Client: What is the starting design, and how does it sit on the target?

Consultant: It is a helical minibinder of 73 residues against a nucleoside phosphorylase domain-containing protein from Rikenellaceae.

Target: MNPTLAILTATELEQRPLRASLDHLSSRFSLVWHVGGMGAGATAESVMRLVHNHRPAWLVQAGIAGTLSEEVEVTESVLVASDYQADLGAWRPETERFEPFTVAESAVVRCPYTSPLETSFRTVAARSVNCACSPLIPHGAAMVETMEGAAFFRACQNAGVPFLQLRTISNRVGEPRDQWRIPEALDQLSQDLYRLVTMLSDYPL

Starting binder: SRFNLTPEDKQYLHEIAMLALQNPGDIAKEFLKSFAKEKGITMDDVYEIVLELFGMSFQEIVELGEEFIRRNN

Predicted structure:
Amino acid sequence: MNPTLAILTATELEQRPLRASLDHLSSRFSLVWHVGGMGAGATAESVMRLVHNHRPAWLVQAGIAGTLSEEVEVTESVLVASDYQADLGAWRPETERFEPFTVAESAVVRCPYTSPLETSFRTVAARSVNCACSPLIPHGAAMVETMEGAAFFRACQNAGVPFLQLRTISNRVGEPRDQWRIPEALDQLSQDLYRLVTMLSDYPL
Amino acid sequence: SRFNLTPEDKQYLHEIAMLALQNPGDIAKEFLKSFAKEKGITMDDVYEIVLELFGMSFQEIVELGEEFIRRNN
Repeated sequence: MNPTLAILTATELEQRPLRASLDHLSSRFSLVWHVGGMGAGATAESVMRLVHNHRPAWLVQAGIAGTLSEEVEVTESVLVASDYQADLGAWRPETERFEPFTVAESAVVRCPYTSPLETSFRTVAARSVNCACSPLIPHGAAMVETMEGAAFFRACQNAGVPFLQLRTISNRVGEPRDQWRIPEALDQLSQDLYRLVTMLSDYPL
Repeated sequence: SRFNLTPEDKQYLHEIAMLALQNPGDIAKEFLKSFAKEKGITMDDVYEIVLELFGMSFQEIVELGEEFIRRNN
């Protein structure tokens, strides 16, 4: 029996080209596809549903992301090595600033599965937000921003399932949406997800 | 509808409409062209589907998106 590999995206827009691209890999994995919705709550629920229903050998999150870094270019694909919920915190009226609850090292979830893949993919620290492109959220060490990554990591870690997060950059955080390069990012994502899943056939667990 | 849309098709078209509201209409049109090719139908068929599904033409959706972008500068 082929091991189950579950692929989670936030949107159908992201998932549709991936299904077309990965159609040929069904001989290596039993592929399970799920569109989970945007944001942390929908993502955590989706992971637990996939674990409950399918008991996958791999959970792979795929989607687009914003870059916070000069080093990570639009249309580049990256693996996320760490993630945290950056917009969990409190507004401080007296200083007119956001104070995150998630600055401590214990709030960061690390993915231990990126290390063998570092020669094939750039790995980055990420942050997750339910409100994208907010100027009020400190960057920290994060090089990319998503809306689902931290919840995905936490839920997978808690479930004890091997996991990876693949992101292709659609925009620089803060750019007007008319400058976002969504079609190009999704095209690259489909190619790089194919490459990643092919490598997982021989991944040393 | 004479096009037998799946729930996934409806979700895809909904997301393309949201793209048109938030991004230049050329981007959303690229995804509509891909949908037409996938389904083996014409762009006129796709525009009919959009109108039927949303009660607005694709051009009307694009014009709303352009107004929204202008307002949020």

Its first helix lies against target T11, E12, L13 and R16. The following loop reaches target R177 and D178, and the second helix covers target L13, I182, P183 and L186. All structures and binding effects here are computational estimates, still to be confirmed by experiment.

Client: What does E15L do?

Consultant: Predicted binding is much weaker. Binder E15, in the first helix, rests against target T11 and E12 and hydrogen bonds to the backbone of E12 and L13. Leucine cannot make those bonds, which may explain why the variant has no reliable pose.

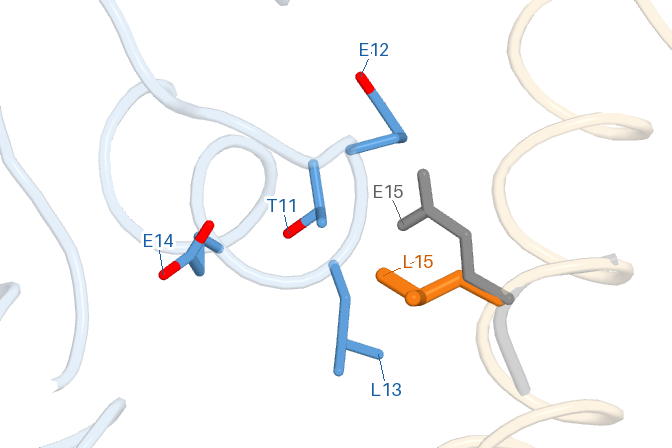
E15L overlaid on the earlier pose near target T11, E12, L13 and E14, with the old side chain gray, the new one orange and target residues blue. Each close-up shows one of several predicted models, with close polar atoms joined by dashes; a bond that most other predictions lack is treated as absent in the text.

Client: And Y12K/E15S/N23D?

Consultant: It ranks far worse, with no dependable placement. Binder Y12 normally lies against target E12, L13 and R16, while binder N23 hydrogen bonds to the backbone of target R177. Losing the ring, shortening residue 15 or charging the loop could each contribute.

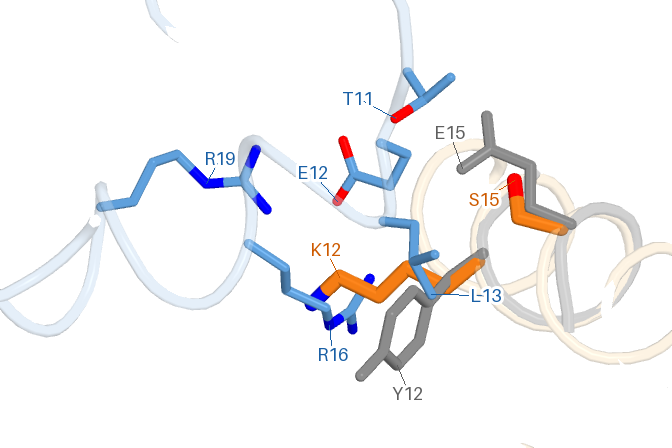
E15S and Y12K overlaid on the earlier pose near target T11, E12, L13, R16 and R19.

Client: What about N23F?

Consultant: The modelled interface improves, making this the running best. The loop trades its hydrogen bond for contact with target R177, W180 and I182. The ring probably gains more by covering these largely nonpolar surfaces than the bond provided.

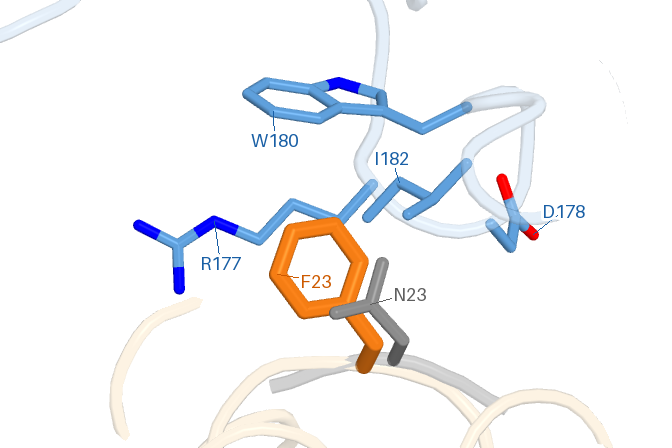
N23F beside target R177, D178, W180 and I182.

Client: How does K29L fare?

Consultant: It is predicted to be neutral and is not kept. Neither side chain at this second-helix position touches the target consistently.

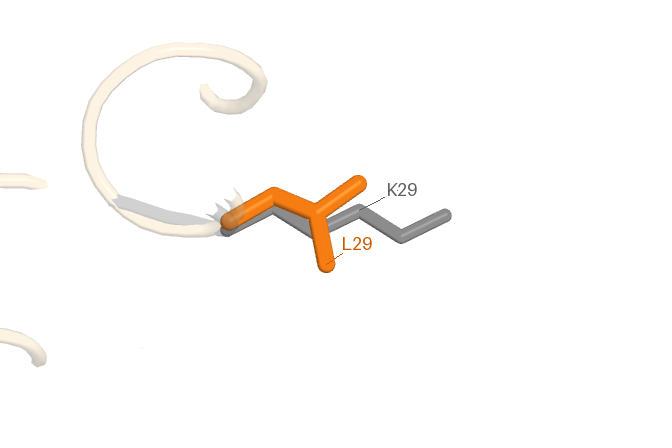
K29L, with no target residue close enough to draw.

Client: What happens with E8K/F23L/E38H?

Consultant: Predicted affinity falls sharply, and the pose becomes uncertain. Binder E8 only grazes target E12 and R16, but binder E38 forms a salt bridge with R16. The mutations remove negative charge around that arginine and shrink the loop's hydrophobic side chain; their effects cannot be separated.

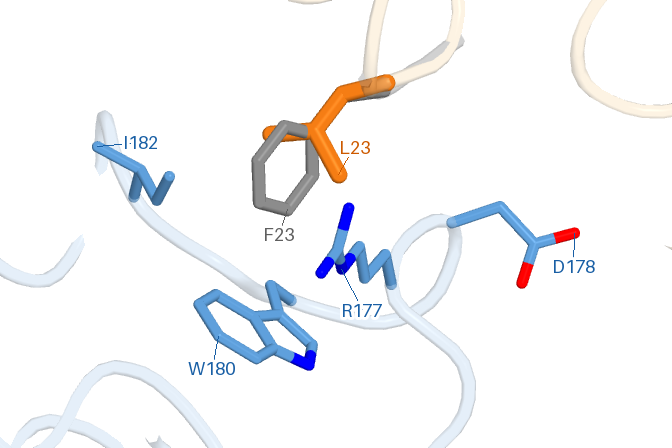
F23L beside target R177, D178, W180 and I182.

Client: And Y12H/I16L?

Consultant: The pair is predicted to be strongly deleterious, leaving no convincing pose. Histidine is smaller and more polar than tyrosine, so it may cover target E12, L13 and R16 less well. Binder I16 just brushes target L13, but its replacement could also matter.

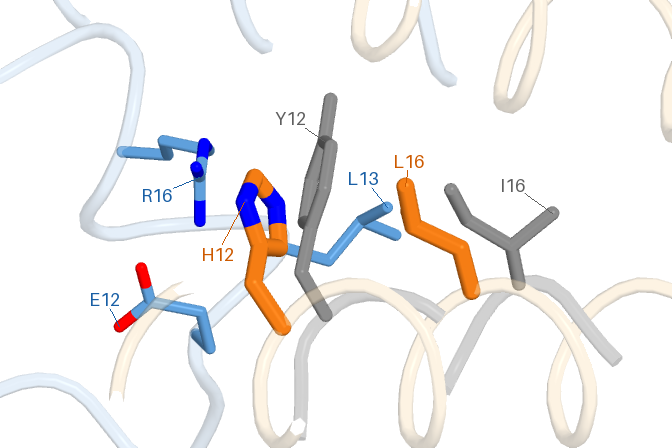
Y12H and I16L overlaid on the earlier pose near target E12, L13 and R16.

Client: What does E30R/L64K give?

Consultant: Predicted binding is stronger, and both mutations join the running best. Binder E30 has no persistent contact in the N23F design, whereas R30 lies against target P183 and forms a salt bridge with E184. Binder position 64, in a loop, makes no lasting contact either way. The charge pairing is a plausible cause, though neither mutation is tested alone.

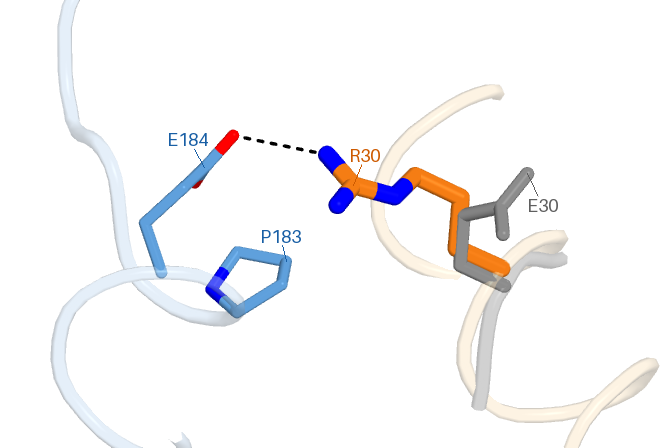
E30R beside target P183 and E184.

Client: How about F31L?

Consultant: The variant ranks worse. From the second helix, binder F31 spans target L13, I182, P183 and L186; leucine retains only P183. Elsewhere, binder F35 settles against target R16 and binder K39 leaves that like charge, but apparently neither compensates for the lost hydrophobic coverage.

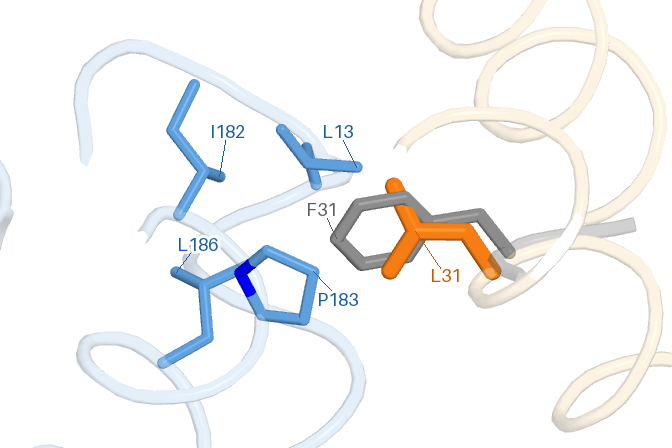
F31L beside target L13, I182, P183 and L186.

Client: And K10A/F23M/D26E?

Consultant: The modelled interface deteriorates. Binder M23 still reaches target R177, W180 and I182, positions 10 and 26 make no regular contact, and binder K39 moves away from target R16. The contacts do not explain the decline, although flexible methionine may fit less snugly than a ring.

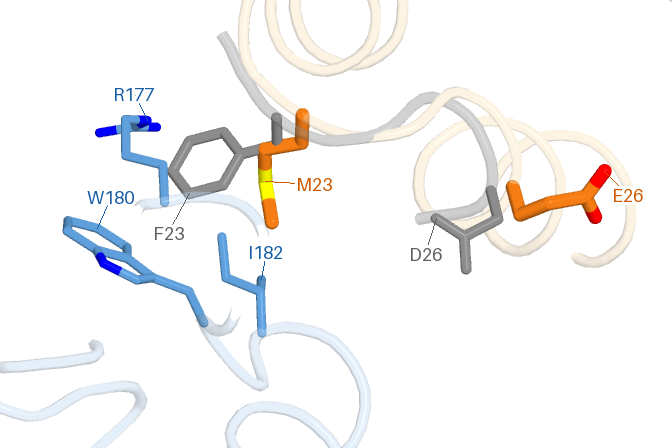
F23M and D26E, shown with target R177, W180 and I182.

Client: What does D26E do alone?

Consultant: Predicted affinity is essentially unchanged, so D26 stays. Neither acid engages the target from this second-helix position. That points toward F23M or K10A in the previous variant.

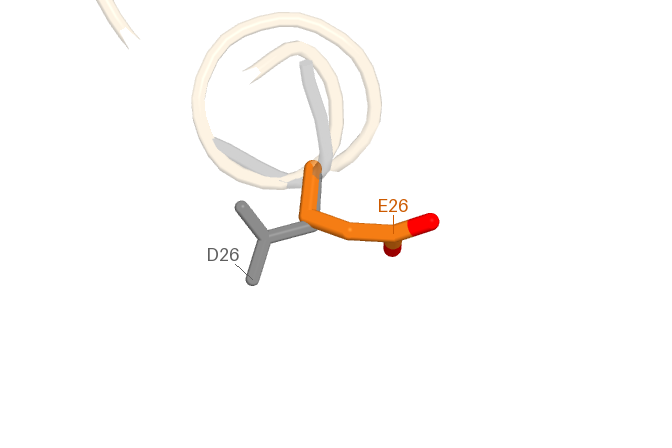
D26E, with no target residue within drawing range.

Client: What about Y12Q/F23V/F35Y?

Consultant: Predicted binding is far weaker, and the binder cannot be placed reliably. It loses the rings facing target L13 and W180, and adds a hydroxyl to binder F35, which only skims target R16. Reduced packing is a reasonable explanation, but no single mutation can be blamed.

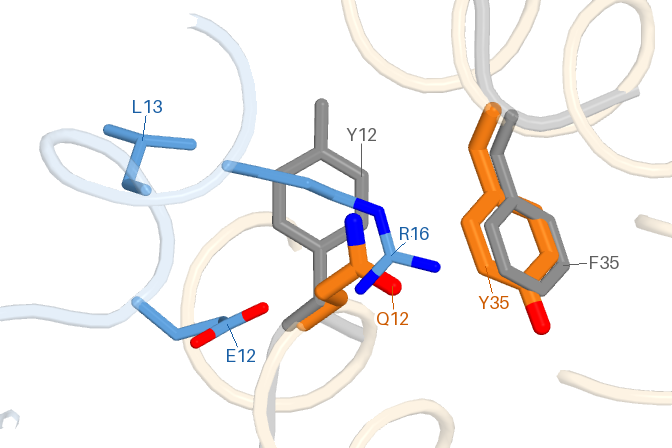
Y12Q and F35Y overlaid on the earlier pose near target E12, L13 and R16.

Client: And K10A/G25P?

Consultant: It ranks about the same and is not adopted. Binder positions 10 and 25, in the first and second helices, have no sustained target contact before or after. K10A seems tolerated, making F23M the likelier cause of the K10A/F23M/D26E decline.

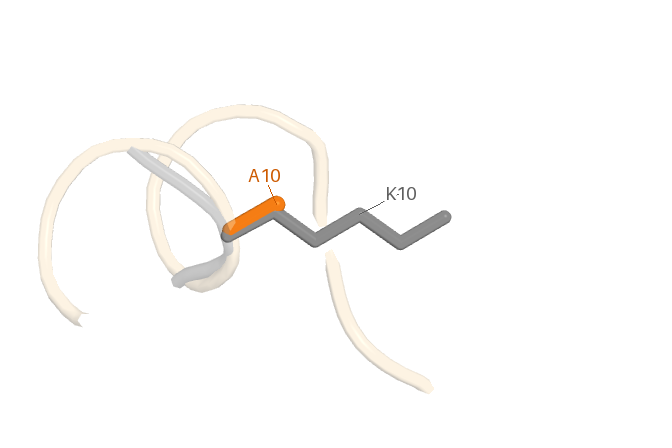
K10A, with no target residue near enough to show.

Client: How does D9S/E15I fare?

Consultant: The modelled interface deteriorates severely, with no trustworthy pose. Serine cannot replace binder D9's salt bridge to target R16, and isoleucine cannot reproduce binder E15's hydrogen bonds. Either loss could unseat the first helix.

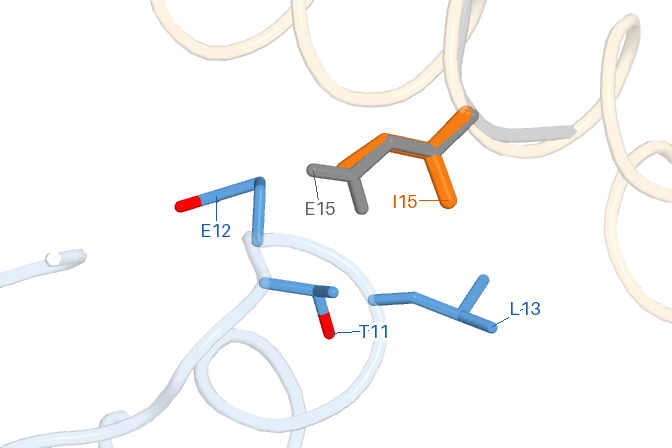
E15I overlaid on the earlier pose near target T11, E12 and L13.

Client: What happens with E8W/Y12Q/F35W?

Consultant: Predicted affinity drops steeply, and the placement is doubtful. Bulky tryptophans replace binder E8 and F35, both marginal contacts near target R16, while binder Y12 again loses its ring. Crowding or lost packing could be responsible.

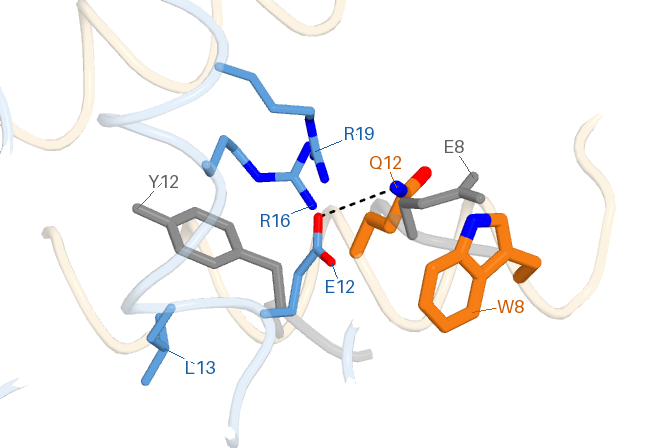
Y12Q and E8W, shown with target E12, L13, R16 and R19.

Client: And Y12L/F23D/F31I?

Consultant: This combination ranks much worse, with no well-defined pose. The binder loses aromatic coverage from target L13 across to W180 and P183. Smaller side chains probably leave gaps, and aspartate seems poorly suited to the nonpolar patch at target W180 and I182.

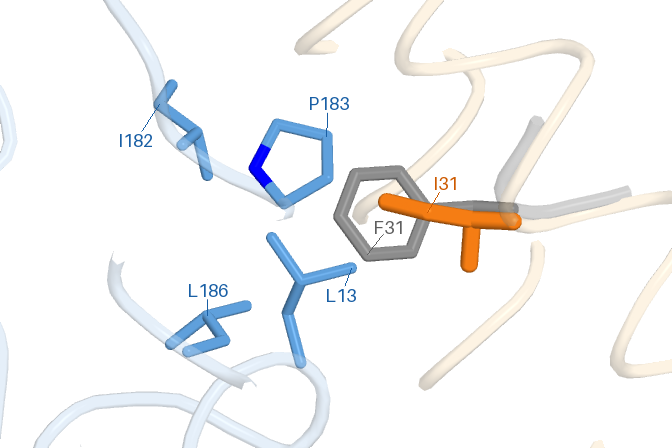
F31I overlaid on the earlier pose near target L13, I182, P183 and L186.

Client: What does K10A/G25P/G65P do?

Consultant: It is predicted to be beneficial and becomes the running best. None of these positions contacts the target steadily, before or after. Since K10A/G25P ranks as neutral, G65P in the fifth helix appears to make the difference, at least alongside them. Proline might stiffen the binder, but the contacts offer no explanation.

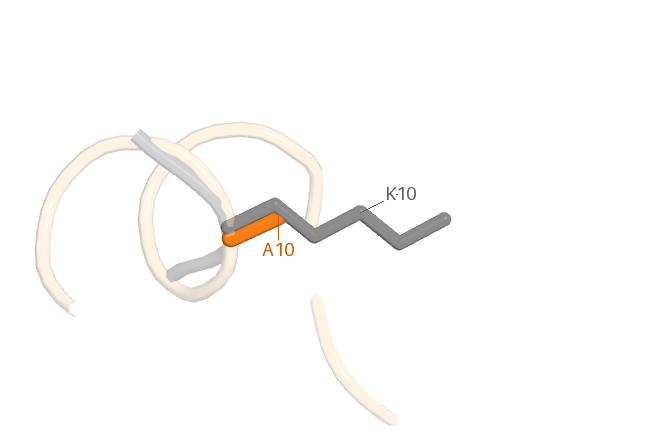
K10A, with no target residue close enough to appear.

Client: Which design is best overall?

Consultant: That last one, carrying K10A/N23F/G25P/E30R/L64K/G65P. It ranks far better than the start, and its predicted interface is confident.

Final binder: SRFNLTPEDAQYLHEIAMLALQFPPDIAKRFLKSFAKEKGITMDDVYEIVLELFGMSFQEIVEKPEEFIRRNN

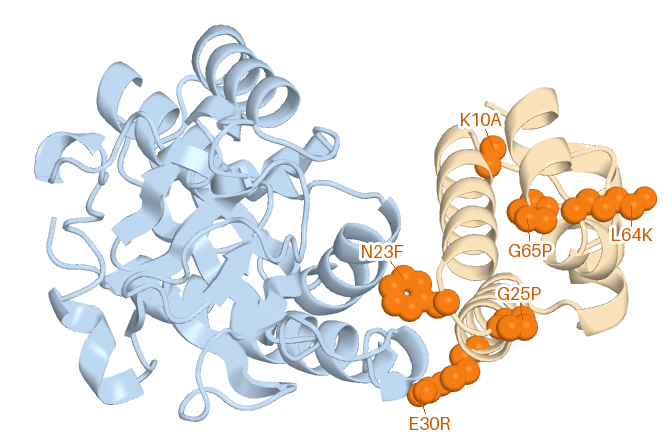
The final complex, with the target pale blue, the binder pale orange and side chains that differ from the start as orange spheres.

Client: So what does this target want from a binder?

Consultant: The predictions favor phenylalanine at binder position 23, against target R177, W180 and I182, and at 31, across target L13, I182, P183 and L186. They favor glutamate at binder position 15, bonding to the target backbone at E12 and L13. Binder Y12 beside target L13, the acids D9 and E38 around target R16, and R30 opposite target E184 also look worth having, though that evidence comes from combined mutations.

They disfavor hydrophobic replacements for binder E15, smaller side chains at the aromatic positions and, less certainly, removing negative charge near target R16. Binder positions 26 and 29 tolerate the mutations tried, while prolines away from the interface may help indirectly.